A nanobody against an archaeal gamma carbonic anhydrase family protein

The target was a gamma carbonic anhydrase family protein from Archaea.

Target sequence: MPVYSFRGKTPQLDPSVFVAPNATIIGNVKVARDASIWFGAVIRGDLELIEIGERTNIQDNVTIHADPGNPCRIGDDVVVGHNSVLHGCTIGSNTVIGMGSVILNGALMGSGSIVGAGSVITEGIEFPPNSLIVGVPAQLKKTFPPETVEAVKAGVETYKKLAQEYLKLLSGKQL

Starting nanobody, numbered sequentially: EVQLVESGGGVVQPGGSLRLSCVASRIEHFRLFSAWYRQTPGNQRDWLATIFLGGRTDYADSVKGRFTVSRDNAKNTVYLQMNSLRPEDTALYYCRDAYNHYWGQGTLVTVSS

Computed backbone of the complex, before any changes:
Amino acid sequence: MPVYSFRGKTPQLDPSVFVAPNATIIGNVKVARDASIWFGAVIRGDLELIEIGERTNIQDNVTIHADPGNPCRIGDDVVVGHNSVLHGCTIGSNTVIGMGSVILNGALMGSGSIVGAGSVITEGIEFPPNSLIVGVPAQLKKTFPPETVEAVKAGVETYKKLAQEYLKLLSGKQL
Amino acid sequence: EVQLVESGGGVVQPGGSLRLSCVASRIEHFRLFSAWYRQTPGNQRDWLATIFLGGRTDYADSVKGRFTVSRDNAKNTVYLQMNSLRPEDTALYYCRDAYNHYWGQGTLVTVSS
Repeated sequence: MPVYSFRGKTPQLDPSVFVAPNATIIGNVKVARDASIWFGAVIRGDLELIEIGERTNIQDNVTIHADPGNPCRIGDDVVVGHNSVLHGCTIGSNTVIGMGSVILNGALMGSGSIVGAGSVITEGIEFPPNSLIVGVPAQLKKTFPPETVEAVKAGVETYKKLAQEYLKLLSGKQL
Repeated sequence: EVQLVESGGGVVQPGGSLRLSCVASRIEHFRLFSAWYRQTPGNQRDWLATIFLGGRTDYADSVKGRFTVSRDNAKNTVYLQMNSLRPEDTALYYCRDAYNHYWGQGTLVTVSS
């Protein structure tokens, strides 16, 4: 399996978590129930803690790392889009990170937010809950009423079901 | 399990003041990144104020200058000081963990003469 201990820390994965065969998970990493780690993702908790919440999907080729003093904390029901880089940031629950985004140390995304594809969120910037955040460098474009998170939940549920299909497909196919 | 408990609601005359409190009753990891909302029947919850991890605050235009969000780290409590209350401020007031999806049960504020 693509799970490695480092300096006495072993990734703690809930048994329900799908991990793609070519993903890599190292060190001080915690992954909660029903989360999924997709193809080519690298989650390297060698310098600092990385936490991934319940039902969160870490899509293909996502990189997650953290520097000392800046743990990377990703909440529940988060969609982390393909090829994103999350580096020592805090992502509130029910948030969508658009593909190809870069989120730097100390950045804070409030829950229920949407980060547009290809955005760059600079160090230490803080966004309130239910924010639409876009650009290079990223700016707050508008906020949503909290009741609008249902689309995020639908996307999360789609990936949970897909992860269950991949678990079934791959569990007997190591032949 | 984290529960958020609002208190301090009640009946007040126009022009009056109230202070609402929000505390996590099972405070293993209460996060001081919090927000206040209010709701009238048949409407979505309206955002009022946010207090960020670093202490920065932000307010909706409708309450700016009348409402103040603050916190007491030692008590794991976030406050909403509401001054110059108007009948239009009558609503159910909620605190929210702005990092998670957790909400309190709400506390009713009624402003009437």

All structures and outcomes described here were predicted by computation, and none rests on a binding measurement.

1. The mutant p.Leu32Ile/p.Arg56Asn/p.His101Asp outperformed the starting nanobody in silico and became the current lead. In CDR3, His101 had only grazed target Asp76, Ser93 and Asn94, whereas Asp101 hydrogen-bonded to target Asn94 and rested against Ser111. A short hydrogen-bond acceptor plausibly suited these polar loops. In CDR2, Asn56 bonded to target Glu126, whose backbone the arginine had held, while CDR1 residue 32 made no steady contact in either form. The gain could not be assigned to any one mutation.

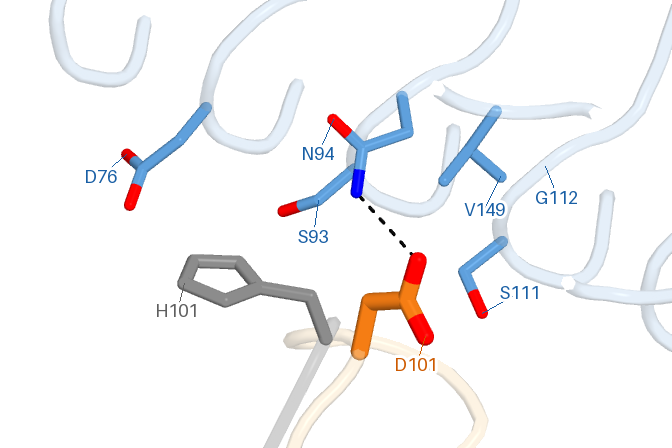
The p.His101Asp site near target Ser93, Asn94 and Ser111, with the old side chain gray, the new one orange and target residues blue. Dashes in these pictures mark polar contacts in a single prediction; the text counts only contacts that most of the models share.

2. The combination p.Asn56Ser/p.Ala98Leu/p.Tyr99Phe was predicted to be harmful and was dropped. In CDR3, Phe99 still lay against target Thr90 and Ile91, but without the tyrosine hydroxyl it lost the hydrogen bond to the backbone of target Gly75. Binder Arg96 also lost its bond to target Ser111. Ser56 and Leu98 reproduced their predecessors' contacts, so the missing bonds offered the likeliest explanation.

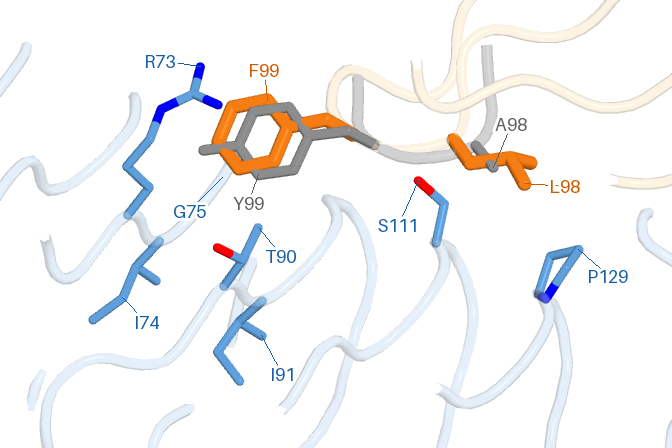
Mutations p.Tyr99Phe/p.Ala98Leu with target Gly75, Thr90, Ser111 and Pro129.

3. With p.Phe30Arg/p.Tyr99Phe/p.Asp101Ser, the nanobody underperformed the current lead in silico. Phe99 again lacked the bond to target Gly75, and Ser101 bonded to target Ser111 in place of Asn94. In CDR1, where Phe30 had made no steady contact, Arg30 brought a positive charge near target Arg73. Both repulsion and altered hydrogen bonding may have contributed.

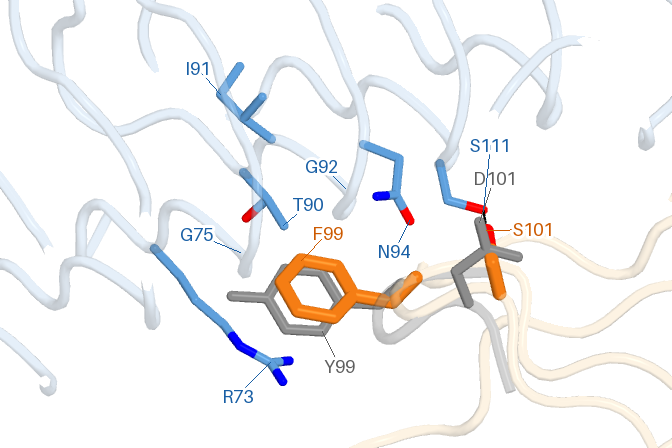
Mutations p.Tyr99Phe/p.Asp101Ser with target Arg73, Gly75, Asn94 and Ser111.

4. The pair p.Asp58Met/p.Asn100Ser was predicted to be helpful and was carried forward. Asp58 in CDR2 had had no stable partner, but Met58 reached target Pro128, whose nonpolar ring is a natural match for a flexible, hydrophobic side chain. Binder residue 100 only brushed target Ser93 before and after, and Tyr99 gained contact with target Arg73. Methionine was the more evident contributor, although it was not tested alone.

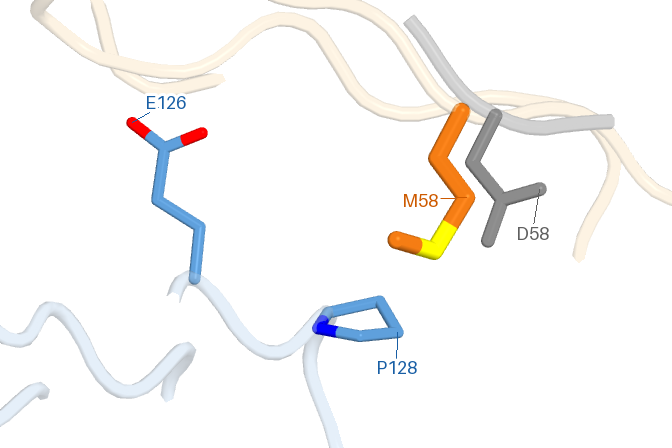
The p.Asp58Met site beside target Glu126 and Pro128.

5. The CDR2 mutant p.Thr50Arg/p.Phe52His underperformed badly in silico. Thr50 had skimmed target Pro128 and Pro129, and Arg50 instead formed a salt bridge with target Glu126. However, His52 lost the phenylalanine's contacts with target Phe127 and Pro128, and binder Met58 also left that proline. The new charge pair apparently could not repay the loss of nonpolar packing.

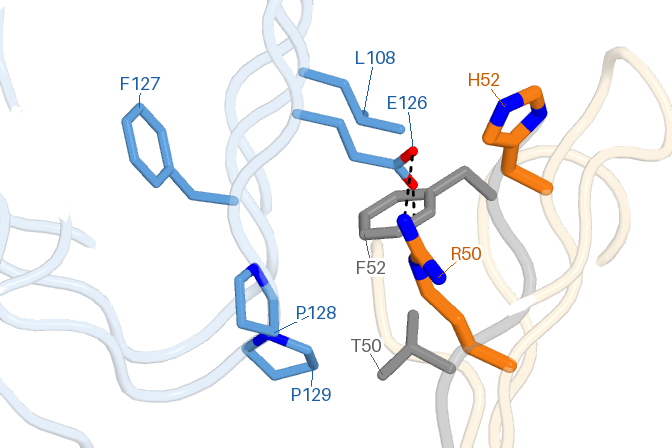
Mutations p.Phe52His/p.Thr50Arg with target Leu108, Glu126, Phe127 and Pro128.

6. Introducing p.Phe30Asp/p.Phe33Gly/p.Gly54Ser was predicted to be harmful. Phe33 in CDR1 had covered target Leu108, Met109 and Gly110, and glycine, having no side chain, kept none of these contacts. Binder Tyr99 also lost its bond to target Gly75. Ser54 gained a hydrogen bond to target Glu126 and Asp30 had no steady partner, leaving removal of the ring as the chief suspect.

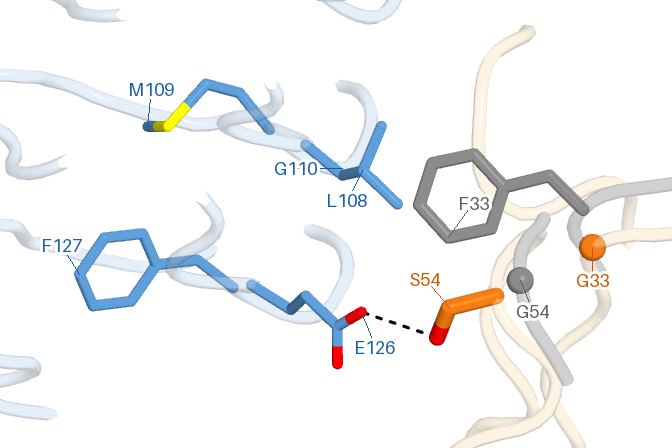
Mutations p.Phe33Gly/p.Gly54Ser with target Leu108, Met109, Gly110 and Glu126.

7. The pair p.Leu53Arg/p.Gly54Ser was predicted to be harmless but brought no clear gain, so the current lead stood. Leu53 had made only glancing contact with target Leu108, whereas Arg53 lay against it and hydrogen-bonded to target Thr90. Ser54, unlike glycine, engaged target Glu126 through both backbone and side chain. Binder Phe33 slipped off target Met109, but the contacts did not clearly explain why the added bonds achieved so little.

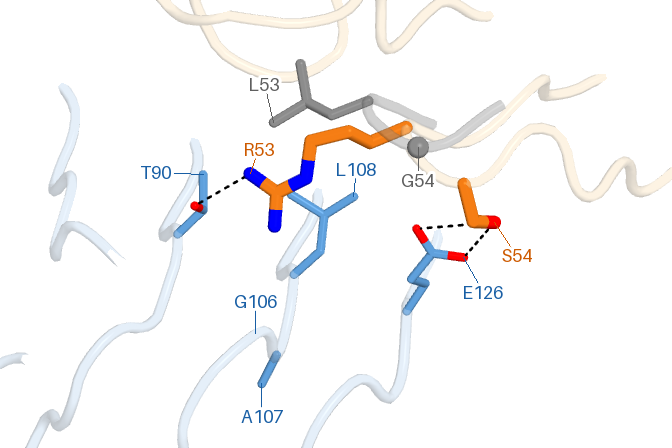
Mutations p.Leu53Arg/p.Gly54Ser with target Thr90, Leu108 and Glu126.

8. In silico, p.Arg31Ser/p.Thr50Asp/p.Phe52Tyr underperformed the current lead. Binder residue 31 remained without steady contact, and residue 50 stayed at the fringe of target Pro128 and Pro129. Tyr52 kept target Glu126 and Pro128 but lost Leu108 and Phe127, while binder Met58 again came away from target Pro128. An added hydroxyl and a nearby carboxylate may have been poorly suited to this largely nonpolar patch.

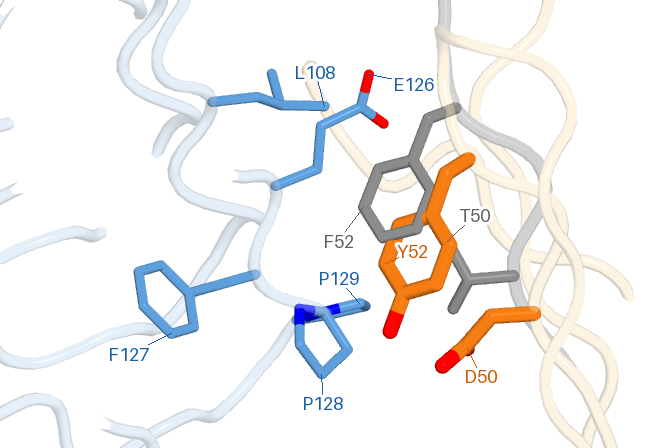
Mutations p.Phe52Tyr/p.Thr50Asp with target Leu108, Phe127, Pro128 and Pro129.

9. The mutations p.Arg31Lys/p.Tyr99Phe/p.Asp101His were together predicted to be harmful. Lys31, like the arginine, found no lasting partner. His101 preserved a hydrogen bond to target Asn94 but no longer leaned on Ser111. Phe99 retained the tyrosine's packing yet lacked its bond to target Gly75. This recurring loss suggested that the hydroxyl mattered, although other mutations always accompanied its removal.

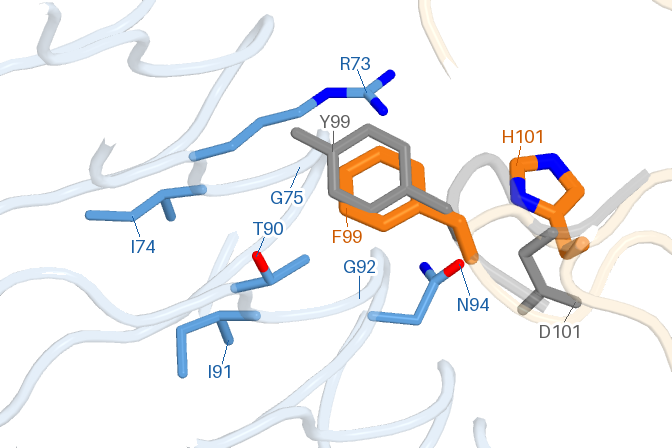
Mutations p.Tyr99Phe/p.Asp101His with target Gly75, Thr90 and Asn94.

10. The mutant p.Phe30Asp/p.Gly54Ser outperformed the current lead in silico and replaced it. Ser54 bonded to target Glu126 through its backbone and hydroxyl, while binder Asn56 released that residue. Asp30 made no steady contact, but binder His29, Thr50 and Arg96 settled against target Arg73, Pro128 and Pro129, respectively. Because Ser54 had brought no net gain alongside Arg53, it could not take sole credit. Mutant 6 differed from this one only by p.Phe33Gly, which identified the loss of that ring as the cause of its predicted decline.

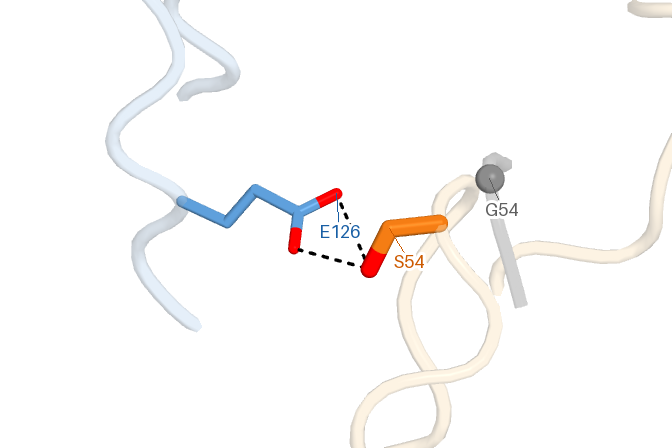
The p.Gly54Ser site beside target Glu126.

11. For p.Phe52His/p.Leu53Phe, the predicted effect was harmful. Phe53 simply took over the leucine's contact with target Leu108. His52 once more gave up target Phe127 and Pro128, and a restored bond from binder Asn56 to target Glu126 did not compensate. The smaller, more polar imidazole seemed a poor substitute for a phenyl ring here.

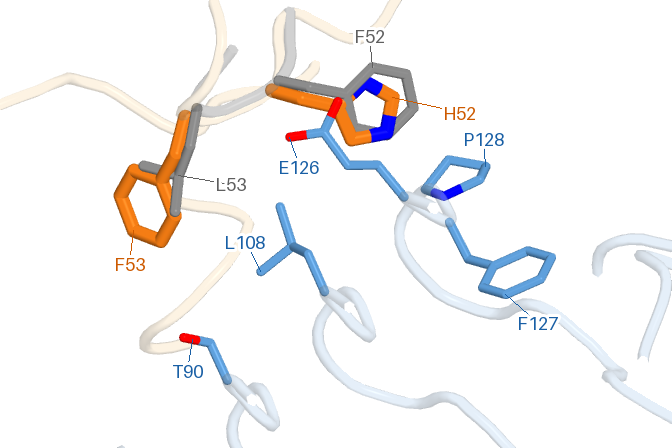
Mutations p.Phe52His/p.Leu53Phe with target Leu108, Glu126, Phe127 and Pro128.

12. The nanobody carrying p.Ser54Thr/p.Tyr99Arg underperformed in silico. Thr54 kept a side-chain bond to target Glu126 but lost the backbone one. Arg99 maintained main-chain pairing with target Ser93 while abandoning Gly75 and the stretch from Thr90 to Gly92. Binder Asp101 also disengaged from target Asn94 and Ser111. A flexible, charged chain probably could not replace a flat ring lying across these glycine-containing loops.

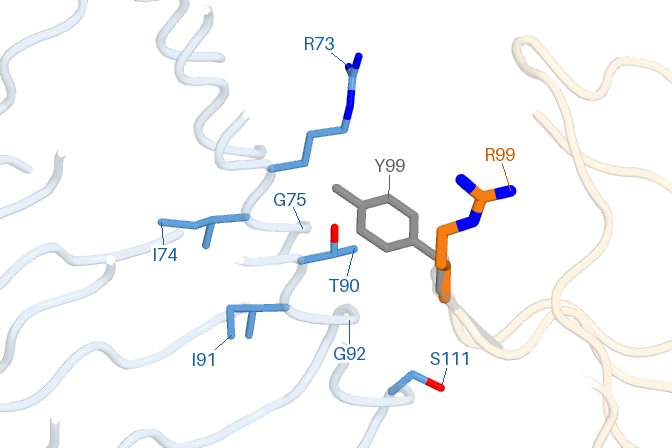
The p.Tyr99Arg site with target Gly75, Thr90, Ile91 and Gly92.

13. The CDR3 pair p.Arg96Lys/p.Ala98Pro was predicted to be very harmful. Arg96 had bridged target Ser111 and Asn130 with hydrogen bonds while lying against Pro129, and lysine kept only the Ser111 bond. Pro98 retained the alanine's contacts, but binder Phe33 lost target Leu108 and Gly110. Loss of the branched guanidinium group, the constraint of proline, or both may have shifted how the nanobody sat.

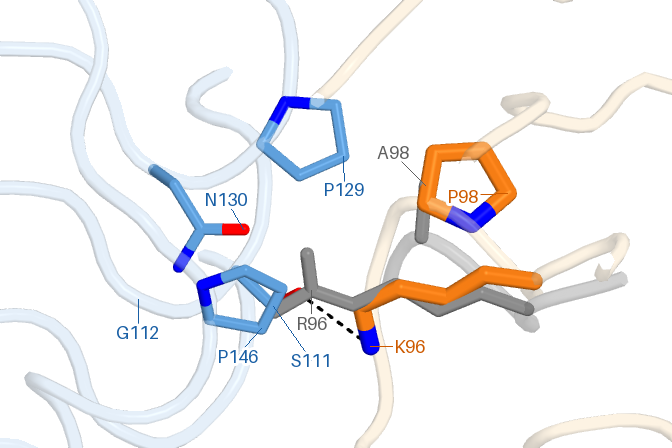
Mutations p.Arg96Lys/p.Ala98Pro with target Ser111, Pro129 and Asn130.

14. The mutant p.Phe52Glu/p.Ser54Val underperformed by a wide margin in silico. Glu52 lost target Phe127 and Pro128 and placed a negative charge beside target Glu126. Val54, lacking a hydroxyl, no longer engaged that glutamate, and binder Ala35, Thr50 and Leu53 also lost packing contacts. CDR2 had apparently exchanged hydrogen bonds and nonpolar contact for repulsion.

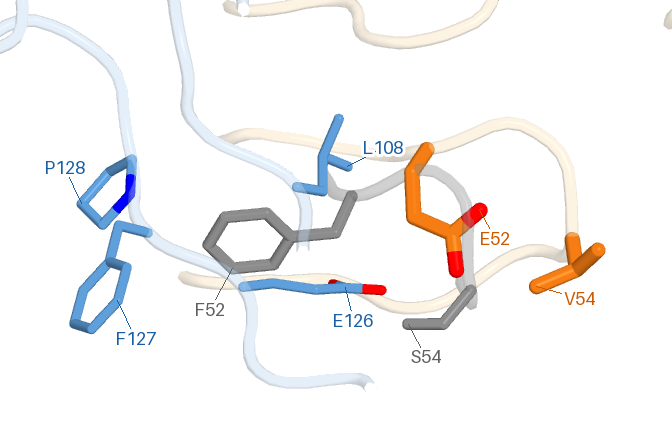
Mutations p.Phe52Glu/p.Ser54Val with target Leu108, Glu126, Phe127 and Pro128.

15. Combining p.Ser54Tyr/p.Tyr99Ser was predicted to be severely harmful. Bulky Tyr54 merely grazed target Glu126, to which serine had bonded. Ser99 kept the main-chain bond to target Ser93 but seemed too short to reach the tyrosine's other partners. Binder Asp101 traded its bond to target Asn94 for a salt bridge with Lys153. At both mutated sites, a hydroxyl was evidently not enough without a side chain of suitable length.

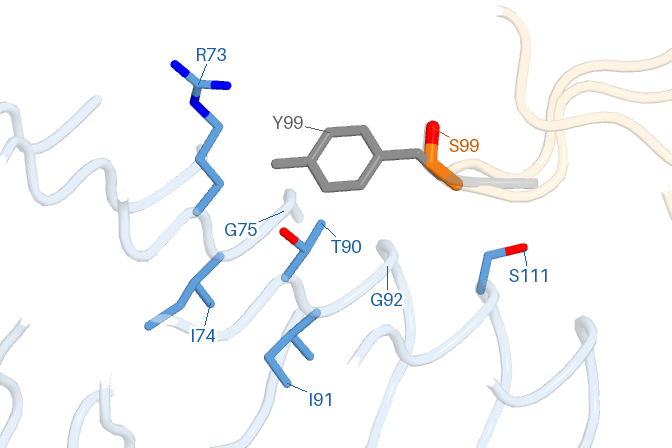
The p.Tyr99Ser site with target Gly75, Thr90, Ile91 and Gly92.

16. With p.Phe52Leu/p.Tyr99Leu, the design underperformed the current lead in silico. Leu52 held target Glu126 and Pro128 but lost Leu108 and Phe127. Leu99 touched target Thr90 and Leu108 and still paired with Ser93, but lost Gly75, Ile91 and Gly92. Hydrophobicity alone appeared unable to reproduce the broad coverage of the aromatic rings.

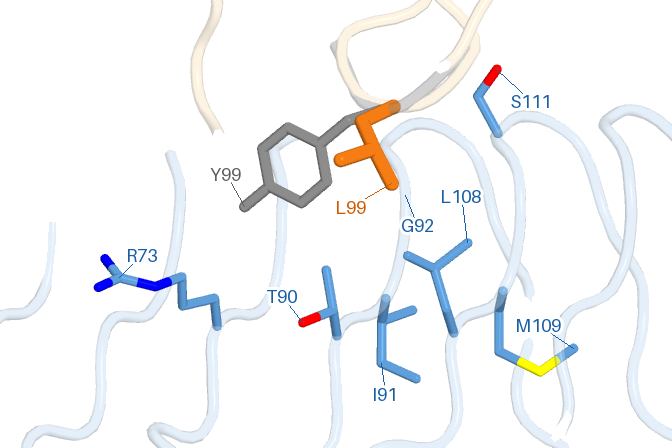
The p.Tyr99Leu site with target Thr90, Ile91, Gly92 and Leu108.

The best design overall was mutant 10, which had accumulated p.Phe30Asp/p.Leu32Ile/p.Gly54Ser/p.Arg56Asn/p.Asp58Met/p.Asn100Ser/p.His101Asp. It far outperformed the starting nanobody in silico, and its interface was predicted with confidence.

Final sequence: EVQLVESGGGVVQPGGSLRLSCVASRIEHDRIFSAWYRQTPGNQRDWLATIFLSGNTMYADSVKGRFTVSRDNAKNTVYLQMNSLRPEDTALYYCRDAYSDYWGQGTLVTVSS

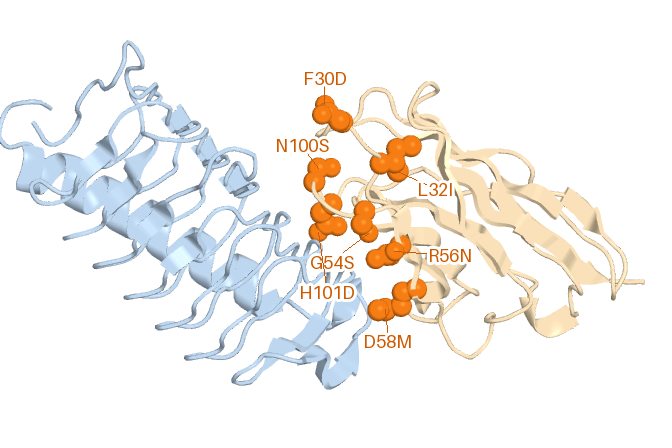
The whole final complex, with the target pale blue, the binder pale orange and side chains that differ from the start as orange spheres.

Against this target, the predictions favored keeping the binder's aromatic core: Phe33 against target Leu108 and Gly110, Phe52 across target Leu108 and Glu126 to Pro128, and Tyr99 over target Thr90 to Gly92, with its hydroxyl reaching Gly75. In CDR3 they favored Arg96 bridging target Ser111 and Asn130, and the backbones of binder residues 98 and 99 pairing with target Ser111 and Ser93. Framework Tyr37, Gln44, Arg45 and Trp103 met target Pro145 to Glu147, but were never varied.

Predicted gains came around this core, always in combination with other mutations. They involved a short acceptor at binder position 101 for target Asn94, a flexible nonpolar chain at 58 for target Pro128, and a small hydrogen-bond donor at 54 for target Glu126. The predictions disfavored mutants that replaced the core aromatics, changed Arg96 and Ala98 to lysine and proline, or put like charges near target Arg73 or Glu126. New salt bridges did not rescue designs that had lost aromatic packing.